# Designing a minibinder against a bacterial DNA starvation protein

The problem at this site was one of mixed chemistry. The target was the DNA starvation/stationary phase protection protein from Marispirochaeta, one of a family that shields DNA and stores iron in stressed bacteria. Its chosen surface was mostly helical. At one end sat a tryptophan and a phenylalanine beside a lysine, in the middle came glutamines and leucines, and at the far end lay a run of acidic residues. A binder had to cover greasy and charged ground at once. Which side chains could do that, and where?

The structures and the changes in binding described here were all computed by a model; none was measured in an experiment.

Target sequence: MTKIEKMAQLVADLNVLNTKFHNLHWNVTGPNFQQLHLLTEASYNDFLEKYDELTERMKMLGKLPPASVKKYLELTKVQELADKEYSAVEVLKNVLEAYKFLKEEFTELRSLADAEGDFVTLALAEGYIGEFDKQIWFVSSMQR

Starting binder sequence: GAEEVTDAFFETFIALHEAEIEASDSGDDESAAFINSLADKLMAAYSRWLKVERPRRKLRRLFR

Here is the predicted structure of the unmutated complex.
Amino acid sequence: MTKIEKMAQLVADLNVLNTKFHNLHWNVTGPNFQQLHLLTEASYNDFLEKYDELTERMKMLGKLPPASVKKYLELTKVQELADKEYSAVEVLKNVLEAYKFLKEEFTELRSLADAEGDFVTLALAEGYIGEFDKQIWFVSSMQR
Amino acid sequence: GAEEVTDAFFETFIALHEAEIEASDSGDDESAAFINSLADKLMAAYSRWLKVERPRRKLRRLFR
């Protein structure tokens, strides 16, 4: 998979994760629902910001990014969730899985950018990875 | 800066969460409930701060 193909997939992933986390945000039930309601909101807003930033980086590289829901669903590796209620345990599991997925995928993007000497994309990926690491630590701690 | 605020939030929230678990494990449900209420307020305050910080971050990105 090329750097540009990986970037396109990740743009789609961030967009679909925004929707997935809205589902969790609306449909969380049980203990600590307010904390999880706000946690998922913070996350989906962050995914949307990164989605915009990564899309614009593709434009800066002279590439046509995916820009339609149809294309996002074709490209994404993110699995959507059913329209139903989710327990606090299920929400935390899904949040943790999402951040681990993003860390792994942006680590691959970093490697592809490094191989091409695209140090601006590399720096972008590194910054995101650092933020995802903090979230993984935080959410893992909340599961205990 | 914004990073320091986020780090302070994470550390403080985790400390409250761990204290809540310890109180609950020792059967002190009243203390656990109080600590959870502090965690709720901390999360709400952080959420409000993020709503202010996001527009500032976007502006900084546009003018980098």
């Amino acid at each position: 998979m090329t750097k540009i193909e990986k970037m396109a997939q990740l743009v789609a992933d961030l967009n679909v994760l925004n929707t997935k986390f809205h589902n969790l945000h609306w449909n969380v039930t049980g203990p600590n629902f307010q904390q999880l309601h706000l946690l998922t909101e913070a996350s989906y807003n962050d995914f949307l910001e990164k989605y915009d930033e990564l899309t614009e980086r593709m434009k800066m590289l002279g590439k046509l990014p995916p820009a339609s829901v149809k294309k996002y669903l074709e490209l994404t590796k993110v699995q959507e969730l059913a329209d139903k209620e989710y327990s606090a345990v299920e929400v935390l599991k899904n949040v943790l899985e999402a951040y681990k997925f993003l860390k792994e995928e942006f680590t691959e993007l970093r490697s592809l950018a490094d191989a091409e000497g695209d140090f601006v994309t590399l720096a972008l990926a590194e910054g995101y990875i650092g933020e995802f690491d903090k979230q993984i630590w935080f959410v893992s701690s909340m599961q205990r | 800066g914004a990073e320091e605020v986020t780090d302070a939030f994470f550390e403080t929230f985790i400390a409250l969460h761990e204290a809540e678990i310890e109180a609950s494990d020792s059967g002190d449900d009243e203390s656990a409930a109080f600590i959870n209420s502090l965690a709720d307020k901390l999360m709400a305050a952080y959420s409000r701060w993020l709503k202010v910080e996001r527009p500032r971050r976007k502006l900084r990105r546009l003018f980098r």

The 64-residue binder laid two helices on the target. Helix 1 faced K134, W137, F138 and M142, while helix 2 ran from N32 and Q35 down to the acidic E49, D52 and E56. Each design below changed two binder residues at once and was compared with the best design so far.

Design 1. The mutations were R54I and R61H, both in binder helix 2. R54 had paired its charge with target E49, packed on N45 and hydrogen-bonded to the backbone of A42; R61 had formed salt bridges with D52 and E56. Predicted affinity decreased. I54 only grazed N45 and H61 held nothing steadily, although binder K51 picked up a salt bridge with E41. The likely reason was lost positive charge facing an acidic surface. The start remained the best design so far.

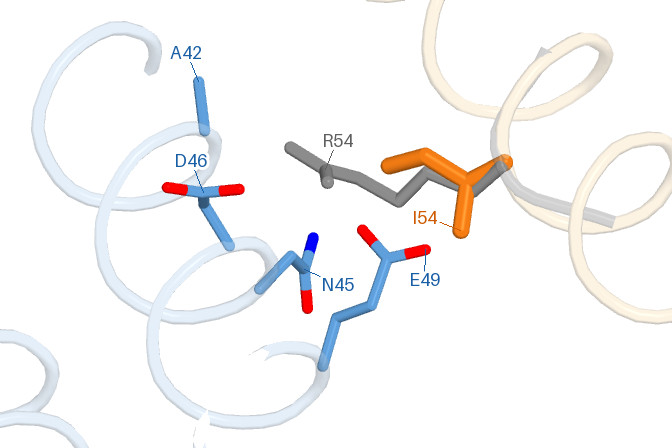
Close-up of R54I, with the old side chain in gray, the new one in orange and target residues A42, N45, D46 and E49 in blue. Here and below, any dashes link polar atoms that lie close in one sampled model; the discussion ignores those that don't recur across predictions.

Design 2. Here came F10M and I21V, both in helix 1. F10 had packed on target K134, W137 and F138, while I21 had merely grazed R144. By the model, this design was more likely to bind, and it became the best design so far, carrying M10 and V21 forward. Both new residues touched the same target residues as before, so the contacts did not explain the gain. Perhaps flexible methionine settled against the aromatic pair more easily than a rigid ring.

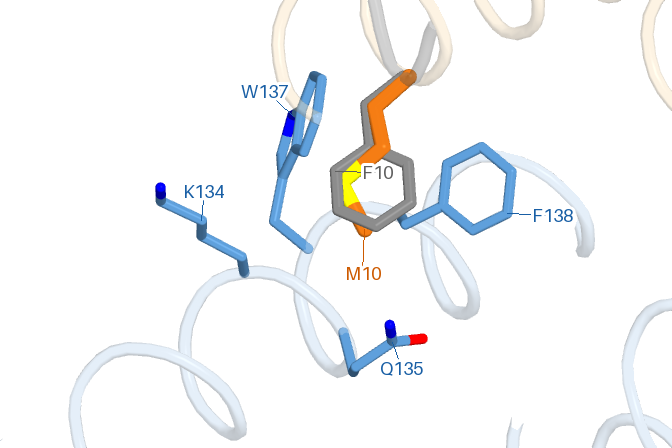
Close-up of F10M with target residues K134, Q135, W137 and F138.

Design 3. F13Y in helix 1 was joined by L50A in helix 2. F13 had packed on target Q35, F138 and M142, and L50 had lain lightly against A42. The pair was computed to be unfavorable. Y13 kept its neighbors and even gained a hydrogen bond to Q35, but A50 lost its touch, and R61 lost its salt bridge with E56. One possible cost was a polar hydroxyl placed in a largely nonpolar contact, though L50A may have contributed.

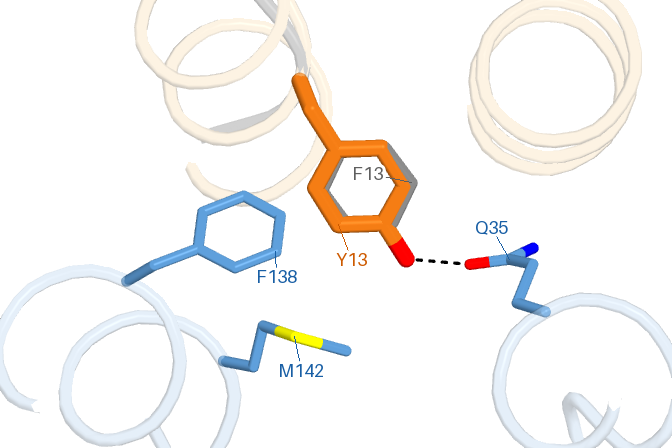
Close-up of F13Y with target residues Q35, F138 and M142.

Design 4. The mutations were I14R and R54N. I14, in helix 1, had packed on target W137, F138 and S141; R54 had still paired with E49 and packed on N45. Predicted binding was greatly reduced. R14 stayed on the same three residues and added a hydrogen bond to S141, while N54 only brushed N45 and E49. Binder H17 also lost its hydrogen bond to the backbone of M142. A charge set against two aromatic residues was probably costly, but the loss could not be divided between the mutations.

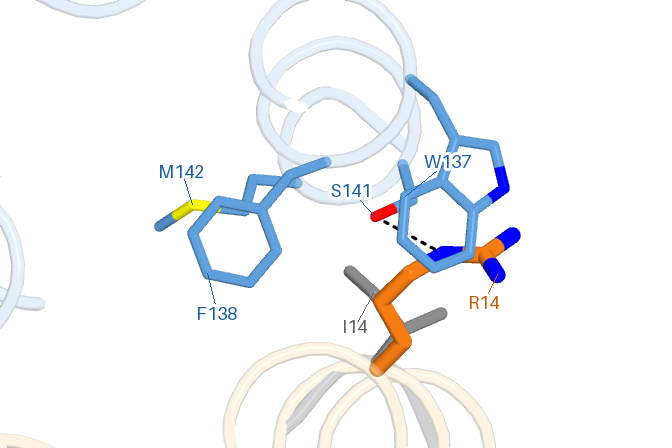
Close-up of I14R with target residues W137, F138, S141 and M142.

Design 5. M10A shortened the side chain that had covered target K134, W137 and F138, and R54Q removed the charge that had faced E49. Together they were expected to reduce affinity by a wide margin. A10 reached only W137. Q54 made a hydrogen bond to the backbone of N45, and K51 gained a salt bridge with E41, yet neither made up the deficit. Alanine was probably too small to fill the space methionine had occupied, with the lost arginine a second suspect.

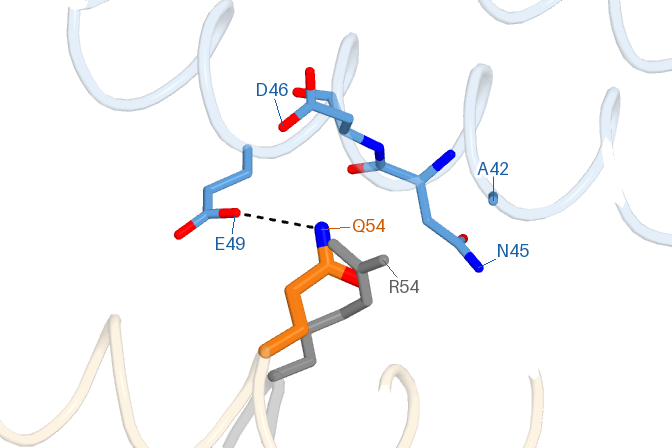
Close-up of R54Q with target residues A42, N45, D46 and E49.

Design 6. E11H sat in helix 1, where E11 had only skimmed target W137. R64K lay in the binder's C-terminal tail, where R64 had touched nothing steadily. Predicted binding was unchanged. H11 now packed on W137, and K64 remained free of the target. The extra contact brought no visible benefit, and swapping one positive residue for another in the tail gave little reason to expect any.

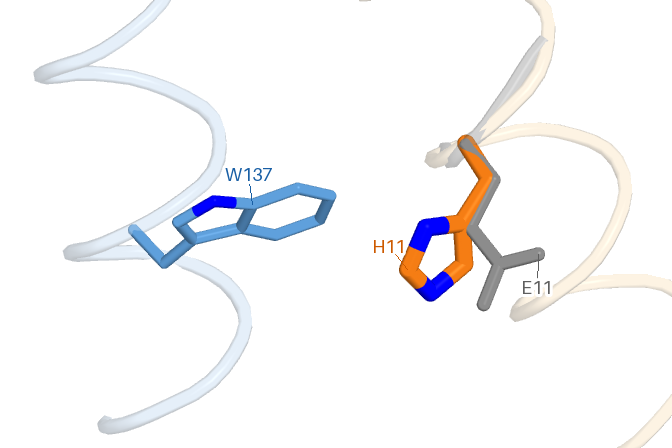
Close-up of E11H with target residue W137.

Design 7. The changes were F9V and E18S, both in helix 1. F9 had packed on target F138, and E18 had formed a salt bridge with R144. The model put the pair far below the best design so far, much less likely to bind. V9 and S18 both lost their target contacts. Binder D25 took up a salt bridge with R144, but M10 came away from W137 and N36 lost its hydrogen bond to N32. Valine was probably too small to replace the phenylalanine ring, although E18S clouded the reading.

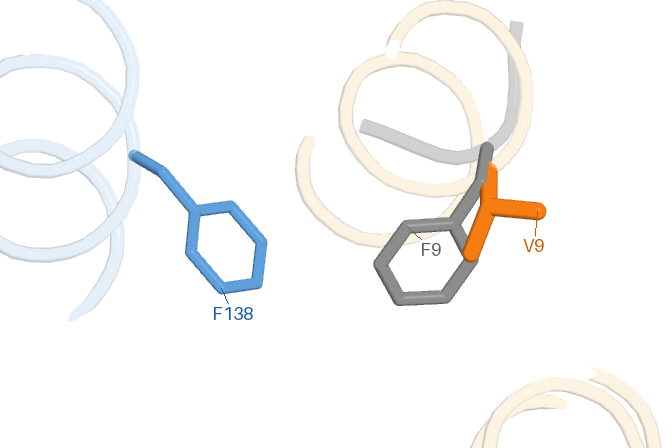
Close-up of F9V with target residue F138.

Design 8. F13Y returned, this time with D40N in helix 2. F13 had packed on target Q35, F138 and M142. D40 had hydrogen-bonded to Q34 through its own backbone and to Q35 through its side chain. Predicted affinity decreased. Y13 kept its three neighbors, while N40 hydrogen-bonded to Q34 and packed on both glutamines. With so much contact preserved, the added hydroxyl at position 13 was again a plausible cost, but D40N could not be cleared.

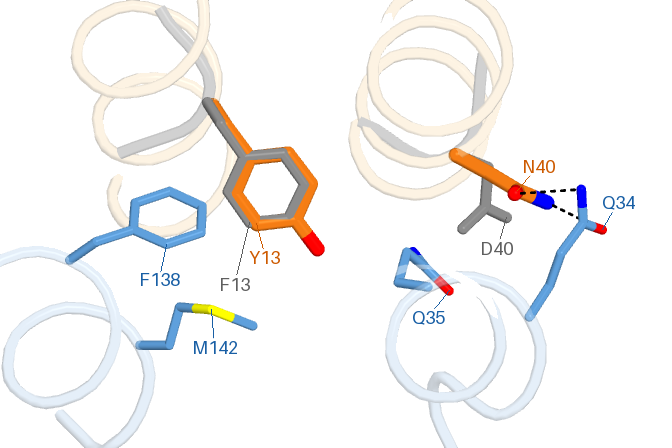
Close-up of F13Y and D40N with target residues Q34, Q35, F138 and M142.

Design 9. This one paired A39K with E53D, both in binder helix 2. A39 had only brushed target Q35, and the binder's own E53 had made no steady contact. Binding was predicted to stay about level. K39 lay more fully against Q35, D53 still touched nothing, and R61 lost its salt bridge with target E56. The gain at one place may simply have been offset by the loss at the other.

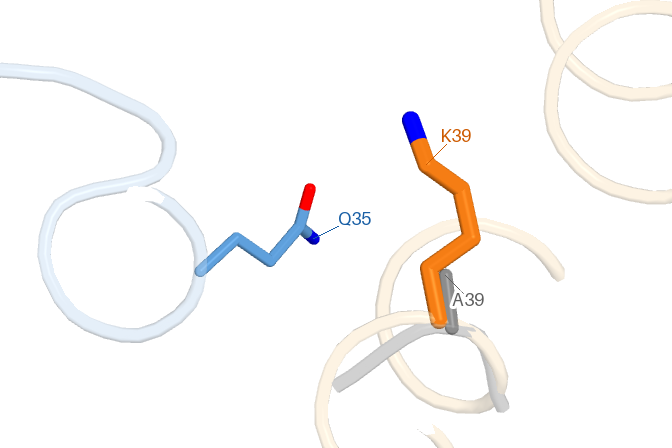
Close-up of A39K with target residue Q35.

Design 10. N36I replaced a helix 2 residue that had hydrogen-bonded to target N32 and Q35, and R64L changed the tail residue that had made no steady contact. The combination was computed to be strongly unfavorable. I36 only skimmed P31 and Q35, and L64 remained out of contact. Isoleucine's side chain cannot hydrogen-bond, which probably left these polar neighbors poorly served; the part played by R64L stayed open.

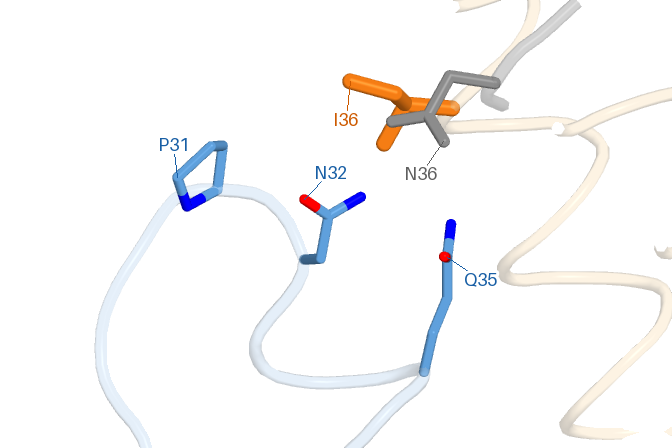
Close-up of N36I with target residues P31, N32 and Q35.

Design 11. E3Q altered the start of helix 1, where E3 had formed a salt bridge with target K134. M10F put back the original phenylalanine where M10 had packed on K134, W137 and F138. A large drop in affinity was predicted. Q3 scarcely reached K134, while F10 covered the same three residues as methionine. H17 lost a hydrogen bond to the backbone of R144. Neutral glutamine could not pair with the lysine's charge, a likely part of the loss, but M10F was not separated from it.

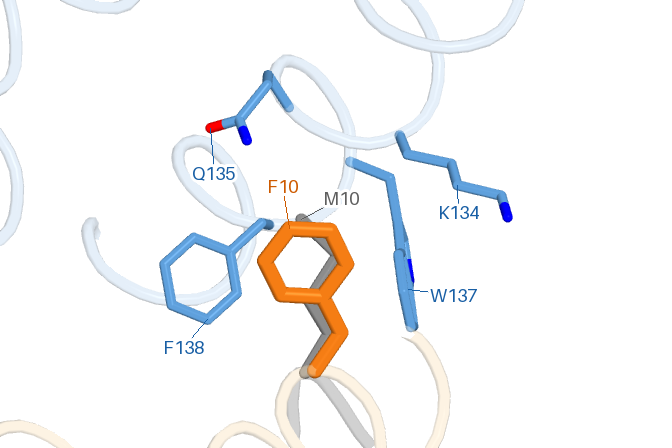
Close-up of M10F with target residues K134, Q135, W137 and F138.

Design 12. L50N and R54E both fell in helix 2. L50 had rested lightly near target A42, and R54 had packed on N45 and E49 while pairing with the latter's charge. Predicted binding was reduced. N50 stayed just as lightly placed, but E54 now stood close to E49 with the same negative charge. Repulsion between them was the likely reason, and a new salt bridge between binder K51 and target E41 did not compensate.

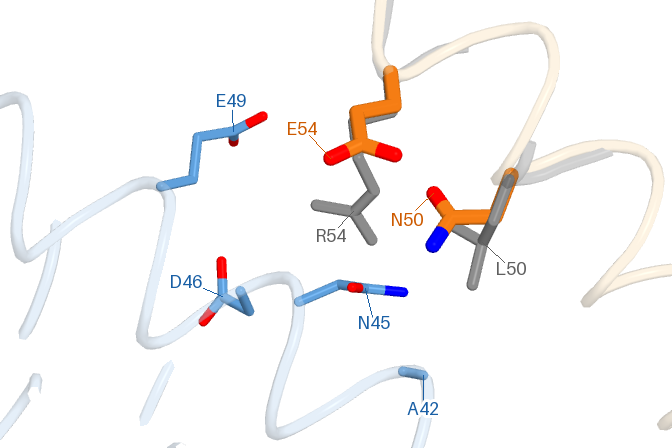
Close-up of R54E and L50N with target residues A42, N45, D46 and E49.

Design 13. The pair was E11A, where E11 had just grazed target W137, and M43R in helix 2, where M43 had packed on Q35 and L38. The design was expected to reduce affinity severely. The model could not settle on a trustworthy placement, so no new contacts could be read. A charged arginine would probably suit greasy L38 less well than methionine, though E11A was changed at the same time.

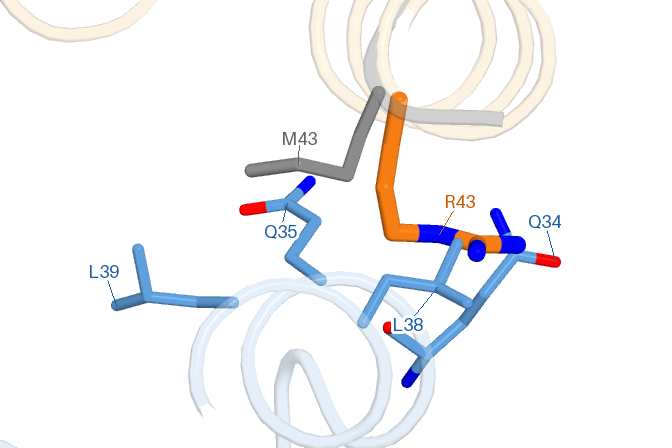
Close-up of M43R, laid onto the earlier design's pose, with target residues Q34, Q35, L38 and L39.

Design 14. I14Y replaced the isoleucine that had packed on target W137, F138 and S141, and R54Q again removed the arginine beside N45 and E49. By the model, this design was far less likely to bind. Its placement was too uncertain to give contacts. Tyrosine is bulkier than isoleucine and may not have fitted the same space, but R54Q shared the design and perhaps the blame.

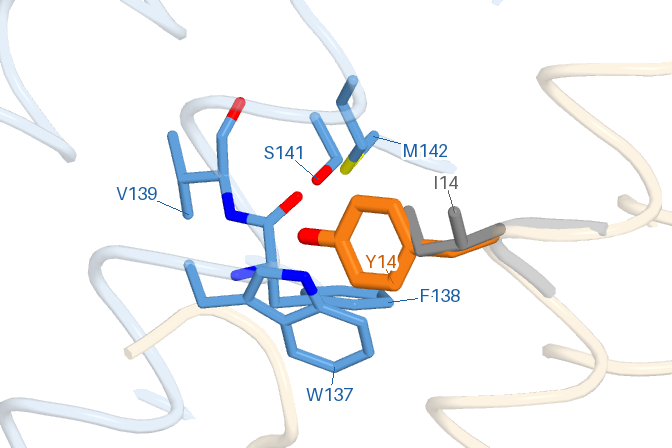
Close-up of I14Y, laid onto the earlier design's pose, with target residues W137, F138, V139, S141 and M142.

Design 15. A39K came back, now with P55E. A39 had brushed target Q35, and P55, further along helix 2, had touched nothing. Predicted affinity increased, and K39 and E55 joined M10 and V21 in the best design so far. K39 packed on Q35, and the backbone of N36 gained a hydrogen bond to Q35. E55 still had no contact, and R54 lost its salt bridge with E49 while staying packed there. Proline fits poorly within a helix, so P55E may have helped the binder itself, but its share was not isolated.

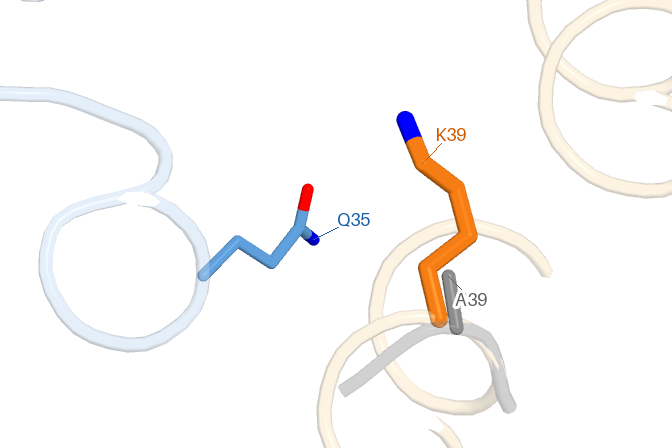
Close-up of A39K with target residue Q35.

Design 16. The mutations were K39H and L50F, both in helix 2. K39 had packed on target Q35, and L50 had packed on A42. Predicted binding was sharply reduced. The model gave no dependable placement, leaving the new contacts unknown. The larger phenylalanine may have crowded the surface near A42, but K39H was an equally open possibility.

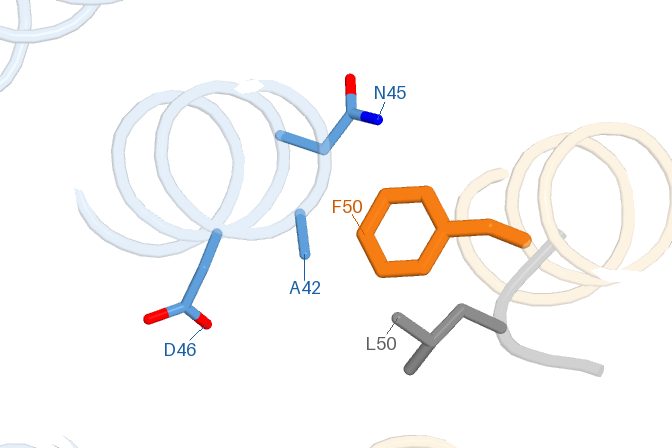
Close-up of L50F with target residues A42, N45 and D46.

Design 17. K39G and E55P changed both helix 2 positions that had last been carried forward. K39 had packed on target Q35; E55 had faced no target residue. The design was computed to be unfavorable. G39 barely met Q35, P55 touched nothing, and N36 lost hydrogen bonding to Q35. Salt bridges from R54 to E49 and from R57 to D46 appeared without rescuing the prediction. Glycine and proline both tend to weaken helices, which may have been the cost.

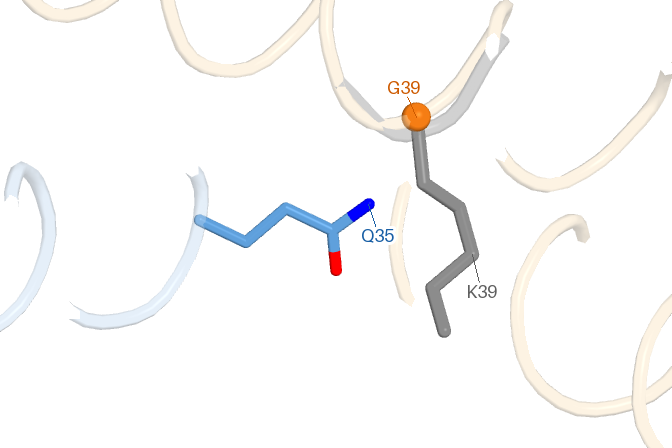
Close-up of K39G with target residue Q35.

Design 18. D40S and A44G were neighbors on helix 2. D40 had hydrogen-bonded to target Q34 through its backbone and to Q35 through its side chain, while A44 had lightly touched Q34 and L38. Predicted affinity held steady. S40 kept both hydrogen bonds, and G44 kept its light touch. Serine, though uncharged, is still polar enough to hydrogen-bond, which probably explained the tolerance.

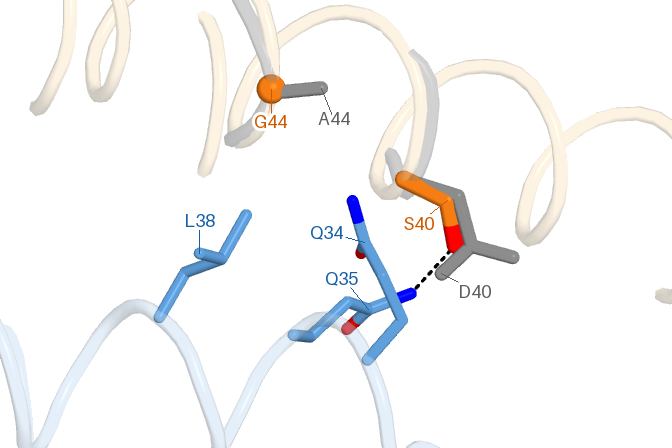
Close-up of D40S and A44G with target residues Q34, Q35 and L38.

Design 19. H17S lay in helix 1, where H17 had packed on target M142 and hydrogen-bonded to its backbone. R54H lay in helix 2, where R54 had packed on N45 and E49. The pair was expected to reduce affinity. S17 lost its target contacts, and H54 kept only E49. New salt bridges from K51 to E41 and from R61 to E53 of the target did not offset this. Serine was probably too short to replace histidine, with R54H a possible contributor.

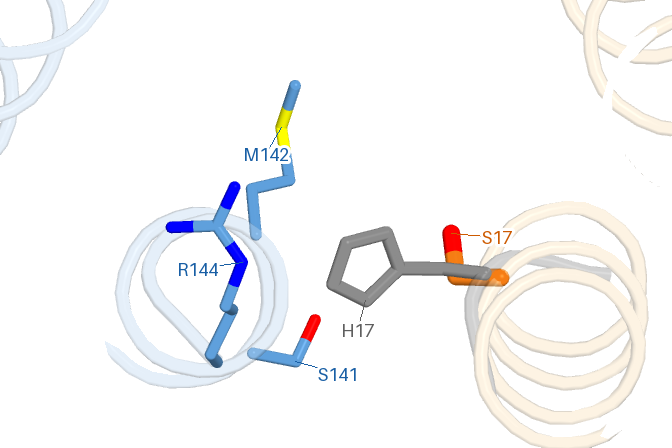
Close-up of H17S with target residues S141, M142 and R144.

The best design overall was therefore the one from design 15, which differed from the start by F10M, I21V, A39K and P55E. Its predicted binding was greatly improved over the start, and the model placed its interface with confidence.

Final binder sequence: GAEEVTDAFMETFIALHEAEVEASDSGDDESAAFINSLKDKLMAAYSRWLKVERERRKLRRLFR

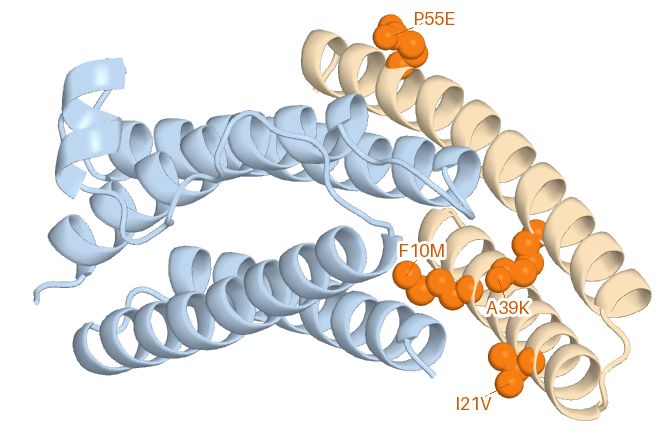
The whole final complex, target pale blue and binder pale orange, with the side chains that differ from the start as orange spheres.

What did this target want from a binder? In helix 1, the predictions favored nonpolar side chains of fitted size against W137, F138 and M142: phenylalanine at 9 and 13, methionine at 10 and isoleucine at 14. Shrinking 9 or 10, adding a hydroxyl at 13, or placing arginine or tyrosine at 14 always accompanied a loss. Acids at 3 and 7 suited K134, though 7 was never tested, and histidine at 17 suited M142.

In helix 2, the predictions favored asparagine at 36 and a polar residue at 40, where serine served as well as aspartate, to meet N32, Q34 and Q35. Lysine at 39 was promising, but its benefit appeared only alongside P55E. Methionine at 43 and leucine at 50 looked worth keeping for L38 and A42. Arginines at 54, 57 and 61 faced the acidic end, and every replacement at 54 came in a weaker predicted design, even though its salt bridge with E49 was absent from the final model.

The things to avoid were charge against the aromatic patch, negative charge near E49, and helix-weakening residues in helix 2. New salt bridges alone were a poor guide, since several weaker designs gained them. Because mutations always came in pairs, each of these lessons remains a computed tendency awaiting experiment.